Biochemist: The target is a SPOR domain-containing protein from Conchiformibius.

Target sequence: MKKSVYALLLAMCSTIVCAAGQSTAVENDYENQGSFVIQSGAFADPMLADAQAGRVSLFGVPSTVVTRQRADGNFVRVVRSKRMKQKEAEALAERLFKEHSVSAMVIAD

Starting minibinder: SLSEEEIKELKKKWKKFLKKVGEKEFVDDVDKKIPDDVLNNFSRFAENYIRRYGGGAGSLSEEEERRLFEESMRKFFKVIKDELKRQRQ

Predicted structure:
Amino acid sequence: MKKSVYALLLAMCSTIVCAAGQSTAVENDYENQGSFVIQSGAFADPMLADAQAGRVSLFGVPSTVVTRQRADGNFVRVVRSKRMKQKEAEALAERLFKEHSVSAMVIAD
Amino acid sequence: SLSEEEIKELKKKWKKFLKKVGEKEFVDDVDKKIPDDVLNNFSRFAENYIRRYGGGAGSLSEEEERRLFEESMRKFFKVIKDELKRQRQ
Repeated sequence: MKKSVYALLLAMCSTIVCAAGQSTAVENDYENQGSFVIQSGAFADPMLADAQAGRVSLFGVPSTVVTRQRADGNFVRVVRSKRMKQKEAEALAERLFKEHSVSAMVIAD
Repeated sequence: SLSEEEIKELKKKWKKFLKKVGEKEFVDDVDKKIPDDVLNNFSRFAENYIRRYGGGAGSLSEEEERRLFEESMRKFFKVIKDELKRQRQ
């Protein structure tokens, strides 16, 4: 239940690096990544989430679907961008809203 | 995430599909305007589509799987068609 409280355990931080991960898919992206992502949708239906991720990626905000389990045990599929700097995320989220009517949130990641 | 080879194969299938359904004006867009991220999202969409409508008690033939994959392309194209059209202008 207190997993959000565990976000404050950053002092224990991932020193050792999780070397194995899809994070190495793009060469220098991790070296220049900011700490923010754009969340552009949340869906119970994974097909709707994949479709939204496709739309938003085509709008110029590369995104994928992350599946999370809620406290009630149900799954939710969230559409999230790659990490970027805060100002970049804010600008892209504003453009998604104004140009494409996509309600998006900028989240620290 | 799809490999480069899987992306190329998927693009070939998309171009064949678009020609088959009379959407020839979008064939070049597959290479020019659809980023790999969109194809990765489509791949997951298609897998979920086939799992949802192809499972069940019966067996799934190669022909039925191909049909469901094609239907997934038709549905996903409806999602992206307007934006591809807008970008052309």

All structures and binding changes here are computed predictions, with nothing measured in the lab.

Binder D37, in helix 3, only grazes target S57 and P62. Does D37Y leave binding intact?

Structural biologist: Yes, predicted binding is essentially untouched, so the starting design remains the incumbent. The ring rests against both residues, but binder N41 loses a hydrogen bond to the backbone of target A53, perhaps offsetting that gain.

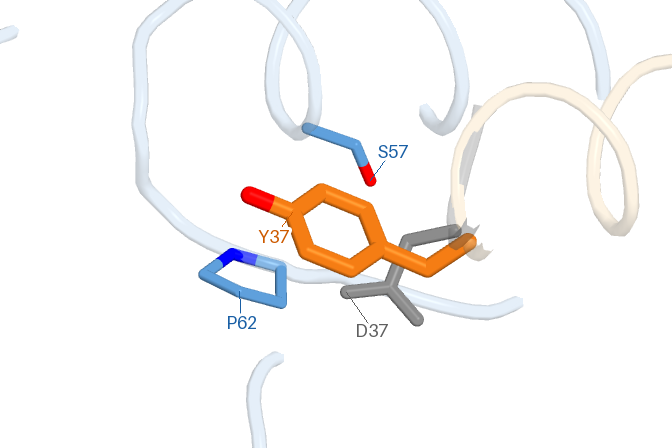
D37Y beside target S57 and P62, with the old side chain gray, the new one orange and target residues blue. Throughout, dashed lines are the polar contacts of just the one model drawn; a bond that most other predictions lack is treated as absent in the text.

Biochemist: Binder N41, in helix 3, lies against target A53 and G54 and hydrogen-bonds to S57 and the A53 and S63 backbones. Does binding get worse or better with N41D?

Structural biologist: Much worse, the prediction says. The binder shifts, both backbone bonds disappear, and its R44 loses a bond to the backbone of target V65. Aspartate probably suffers because it cannot donate hydrogen bonds as the amide does.

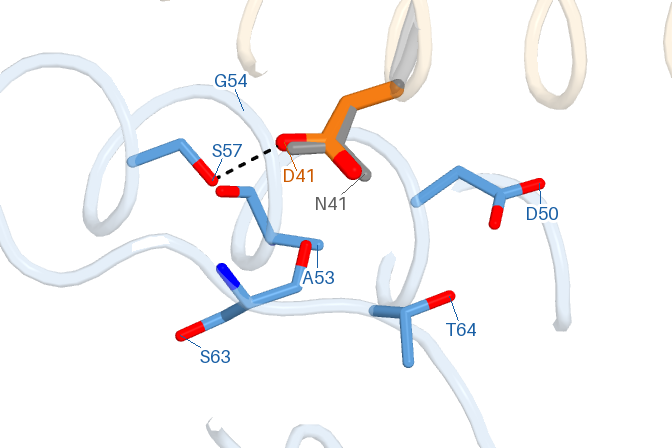
N41D among target A53, G54, S57 and S63.

Biochemist: Binder R86, in helix 4, just brushes target H100. Any binding penalty from R86L?

Structural biologist: Yes, a large predicted penalty. Leucine makes no lasting target contact, and binder R44 again loses its bond to target V65. Arginine's faint contact hardly explains so large an effect.

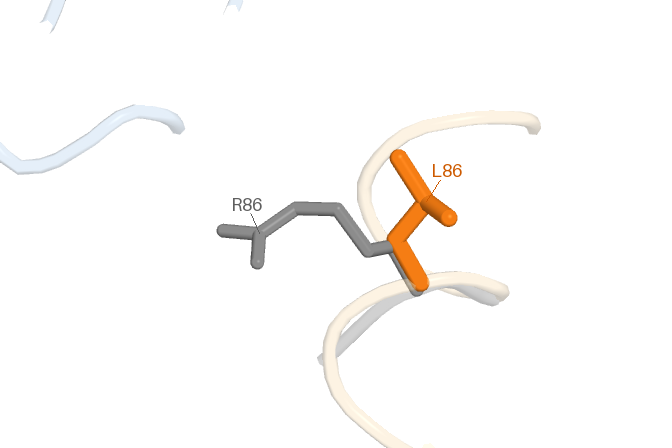
R86L, with no target residue near enough to draw.

Biochemist: Binder E83, in helix 4, rests against target L58 and F59. Does E83Q leave binding intact?

Structural biologist: No, it severely impairs modelled binding. Glutamine keeps that packing, but binder Q87 loses its hydrogen bond to the backbone of target L58. With the shape nearly unchanged, the negative charge may be what matters.

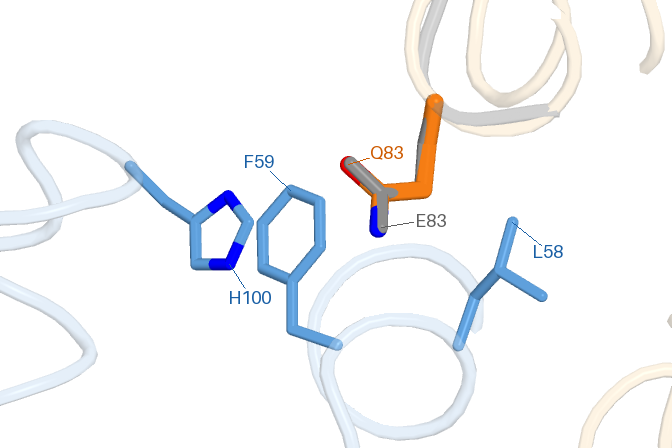
E83Q near target L58, F59 and H100.

Biochemist: Back at binder R86 and its glancing contact with target H100, is the R86N variant worse or better?

Structural biologist: Worse, as predicted by the model. Asparagine finds no steady partner, and the binder repositions. Both replacements remove a positive charge, so longer-range electrostatics might contribute, though the contacts don't settle it.

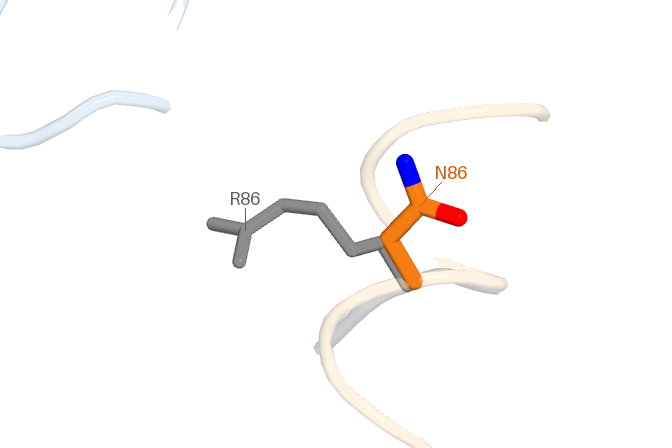
R86N, with no target residue within drawing range.

Biochemist: Any penalty from E83W, replacing the glutamate that lies on target L58 and F59?

Structural biologist: Yes, a heavy computed penalty, and the binder can no longer be placed with confidence. Despite those hydrophobic neighbours, tryptophan may be too bulky, and it also removes the charge.

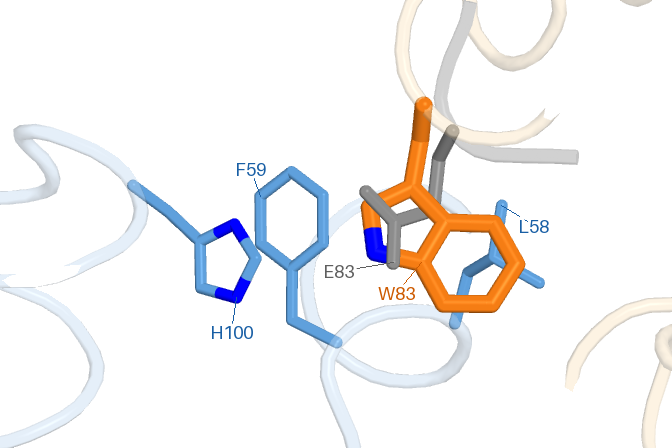
E83W with target L58, F59 and H100.

Biochemist: Binder L84, in helix 4, also sits against target L58. Does binding survive L84I intact?

Structural biologist: No, it is predicted to weaken. Isoleucine scarcely reaches target L58. Branching closer to the backbone probably puts the same hydrophobic volume in a less useful place.

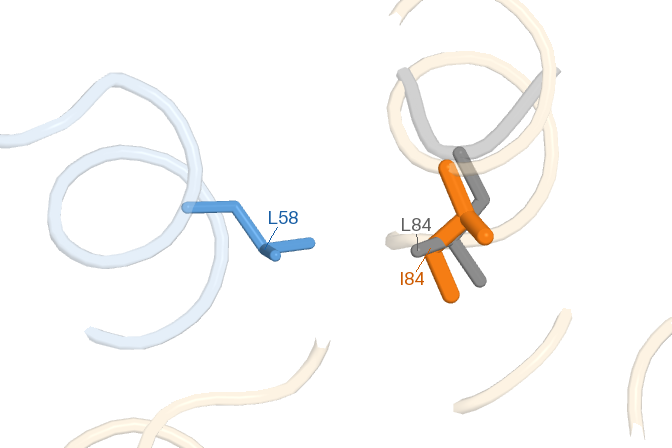
L84I beside target L58.

Biochemist: Binder F45, in helix 3, covers target M47, D50 and A51, and its backbone hydrogen-bonds to D50. Is binding worse or better with F45N?

Structural biologist: Far worse in the prediction, with no reliable arrangement of the complex. A small polar amide presumably cannot replace the ring's broad cover over the target's methionine and alanine.

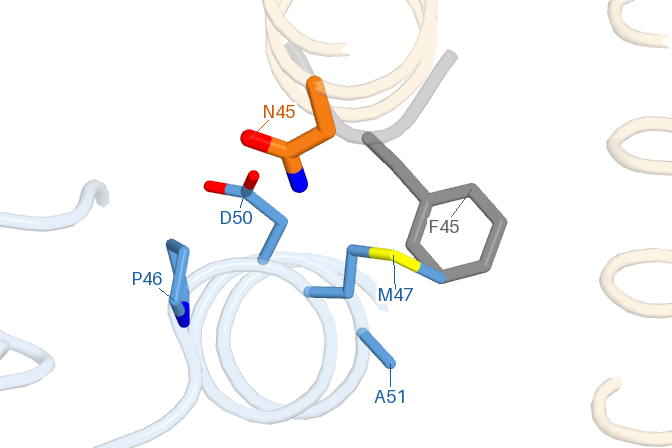
F45N near target P46, M47, D50 and A51.

Biochemist: E83K reverses the charge of the binder residue lying against target L58 and F59. Any binding penalty?

Structural biologist: Yes, a severe one is expected, and the binder's placement becomes uncertain. Glutamine, tryptophan and lysine all lack the negative charge, which may suit nearby target R55, although no salt bridge to it is modelled.

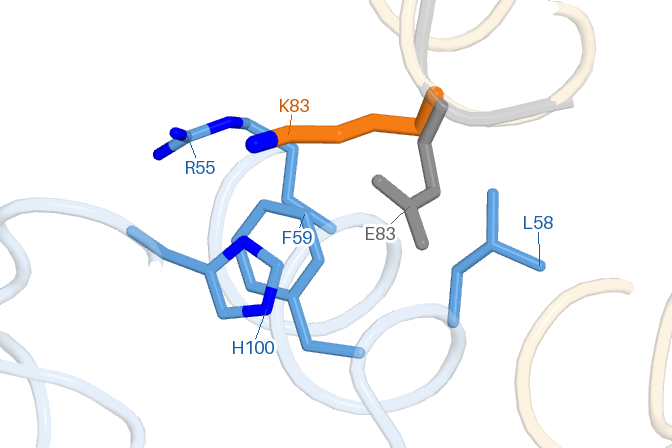
E83K among target R55, L58, F59 and H100.

Biochemist: Returning to binder D37, which skims target S57 and P62, does D37T leave binding intact?

Structural biologist: Yes, and it improves predicted binding, making this variant the incumbent. Threonine settles against target P62, where its methyl group plausibly suits the proline ring, though tyrosine made contact too without a benefit. Binder R44 loses its bond to target V65 here as well, so that bond appears dispensable.

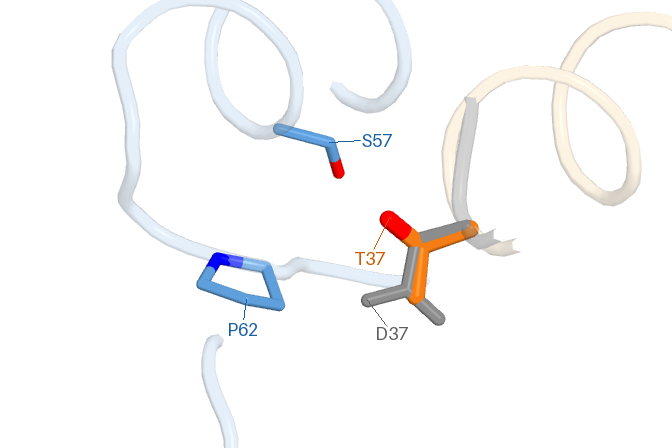
D37T beside target S57 and P62.

Biochemist: With D37T carried forward, consider binder E71 in helix 4, which has no stable target contact. Is E71Q worse or better?

Structural biologist: Most likely neither, by the prediction, so it is not kept. The binder shifts and its E6 loses contact with target M12, but glutamine stays off the interface, where this charge seems to matter little.

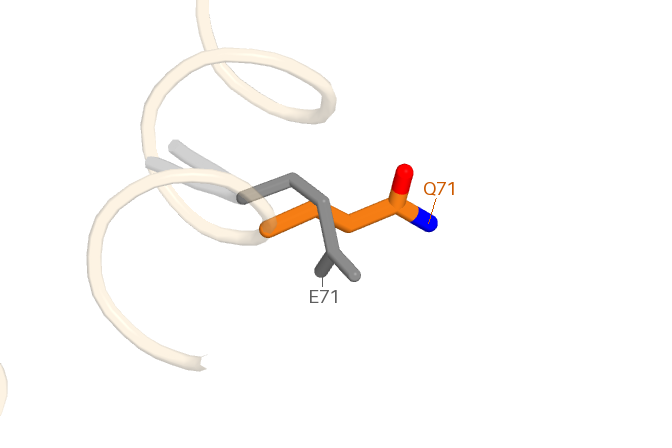
E71Q, with no target residue close enough to show.

Biochemist: Binder L39, in helix 3, also lacks a steady target contact. Any penalty from L39W?

Structural biologist: None; it's a predicted bonus, and the mutation joins D37T in the incumbent. Tryptophan makes no lasting target contact either, but the binder resettles. Its T37 gains contact with target S57, while its N41 loses the backbone bond to target A53 and its N48 leaves target M47. The benefit is presumably indirect, perhaps through packing within the binder.

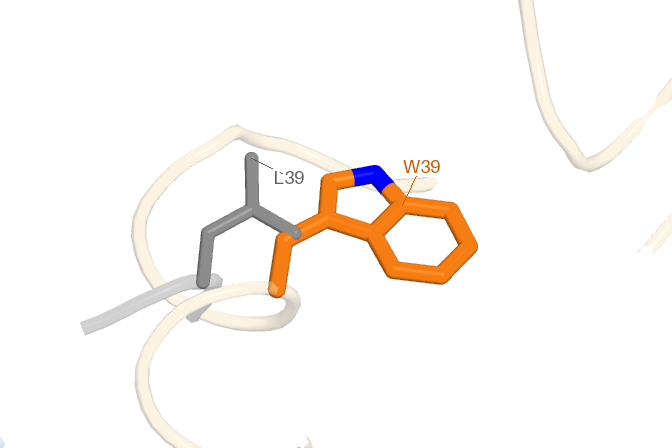
L39W, with no target residue near enough to appear.

Biochemist: Binder V38, in helix 3, nestles against target S57 and L58. Does V38N leave the new incumbent's binding intact?

Structural biologist: No, computed binding falls sharply, and no dependable pose emerges. Asparagine is similar in size, but burying its polar amide against the target's leucine is probably costly.

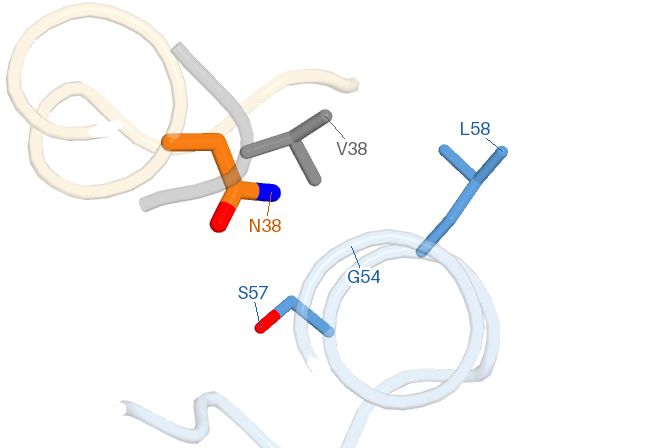
V38N near target G54, S57 and L58.

Biochemist: Binder N41 still lies on target A53 and G54, now bonding to S57 and the G54 and S63 backbones. Does N41Q make binding worse or better?

Structural biologist: Much worse, as modelled. Glutamine retains the packing and the bond to target S63 but loses the other two. One extra methylene seems to carry the amide out of position.

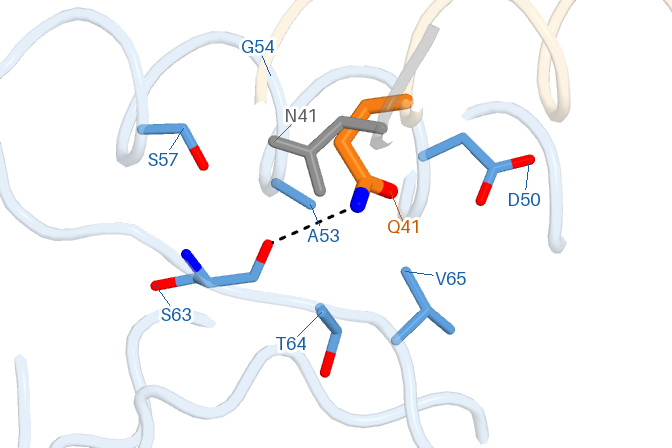
N41Q among target A53, G54, S57 and S63.

Biochemist: Any penalty from N41Y, at that same hydrogen-bonding site?

Structural biologist: Yes, a large predicted one, with no trustworthy placement of the binder. The ring probably cannot fit so close to the target backbone. Together, the replacements suggest that this site needs both asparagine's length and its amide.

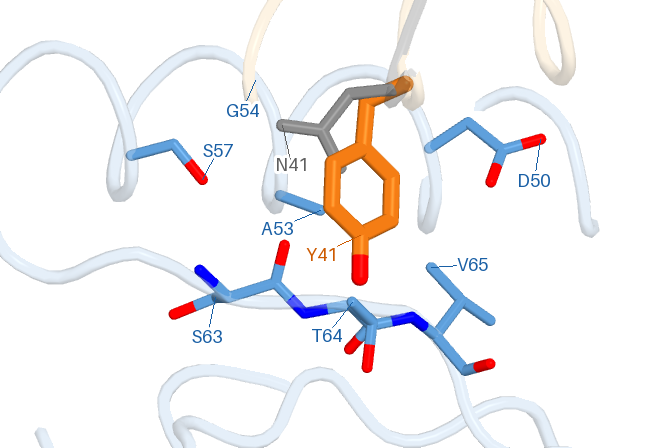
N41Y with target A53, G54, S57 and S63.

Biochemist: Binder R52, in helix 3, forms a salt bridge with target D45 and leans on M47. Does R52K leave binding intact?

Structural biologist: Yes, essentially unchanged in the prediction, and the incumbent keeps arginine. Lysine still meets target M47 but lacks the salt bridge, suggesting that this charge pair adds little.

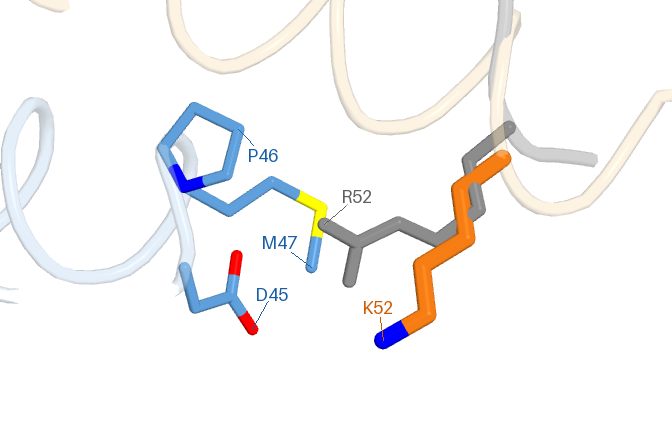
R52K beside target D45, P46 and M47.

Biochemist: Binder V79, in helix 4, touches target A51 and R55. Is the V79E variant worse or better?

Structural biologist: Far worse, the model indicates. Glutamate touches the same residues in a shifted pose but forms no salt bridge with target R55. It likely pays for shedding water without gaining a partner for its charge.

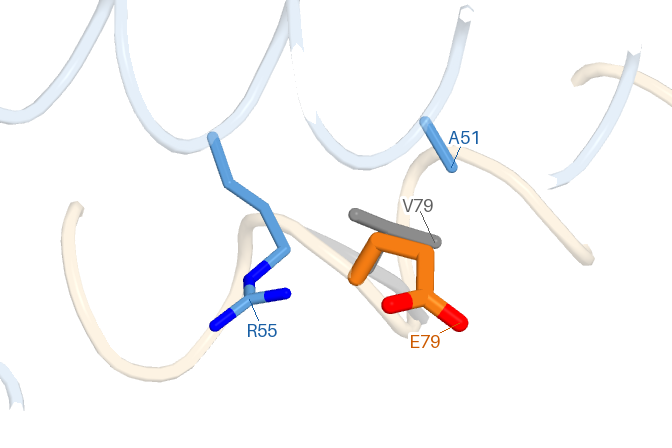
V79E near target A51 and R55.

Biochemist: Any penalty from V38F, where the binder's valine meets target S57 and L58?

Structural biologist: Yes, a steep computed penalty. The ring trades both contacts for target G54, and binder F45 loses touch with target A51. New contacts elsewhere apparently cannot compensate. Alongside V38N, this suggests that the position needs something both compact and nonpolar.

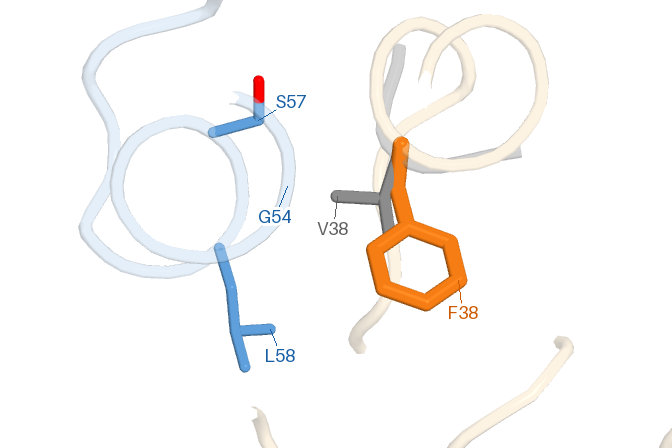
V38F with target G54, S57 and L58.

Biochemist: Binder N48, in helix 3, hydrogen-bonds to target D50. Does N48E leave binding intact?

Structural biologist: Yes, predicted binding is about the same, so the incumbent stands. The binder shifts and glutamate lies against target P46 and M47. That packing may balance the loss of bonds to target D50 from both this side chain and the binder's F45 backbone.

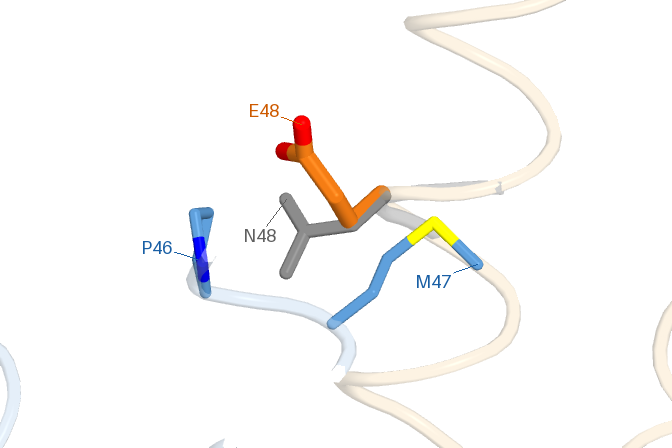
N48E beside target P46 and M47.

Biochemist: Which design comes out best overall?

Structural biologist: The one carrying D37T and L39W. It is predicted to bind far better than the starting design, with a confidently modelled interface.

Final sequence: SLSEEEIKELKKKWKKFLKKVGEKEFVDDVDKKIPDTVWNNFSRFAENYIRRYGGGAGSLSEEEERRLFEESMRKFFKVIKDELKRQRQ

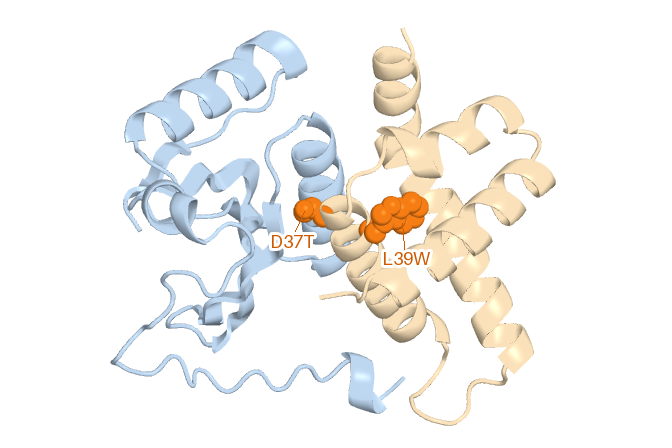
The final complex, with the target pale blue, the binder pale orange and the side chains from D37T and L39W as orange spheres.

Biochemist: What does this target want from a binder, then?

Structural biologist: The predictions favor binder helices 3 and 4 fitted closely along the target helix from P46 to F59. On helix 3, they favor compact, nonpolar V38 against target S57 and L58, N41's short amide bonding to target S57 and nearby backbone, and aromatic F45 over target M47 and A51. On helix 4, they favor nonpolar V79 by target A51, with negatively charged E83 and leucine at 84 against target L58. Binder R44 bridges to target D50, and binder Y49, I80 and Q87 add contacts, though no variant tests these four.

Outside that core, the predictions prefer threonine at binder position 37, tryptophan at 39 and arginine at 86, the last two for unclear reasons. Positions 48, 52 and 71 each tolerate the one mutation tried. The modelled results argue against putting polar groups on the hydrophobic contacts, enlarging positions 38 or 41, making 41 acidic, or giving up the charge at 83 or 86.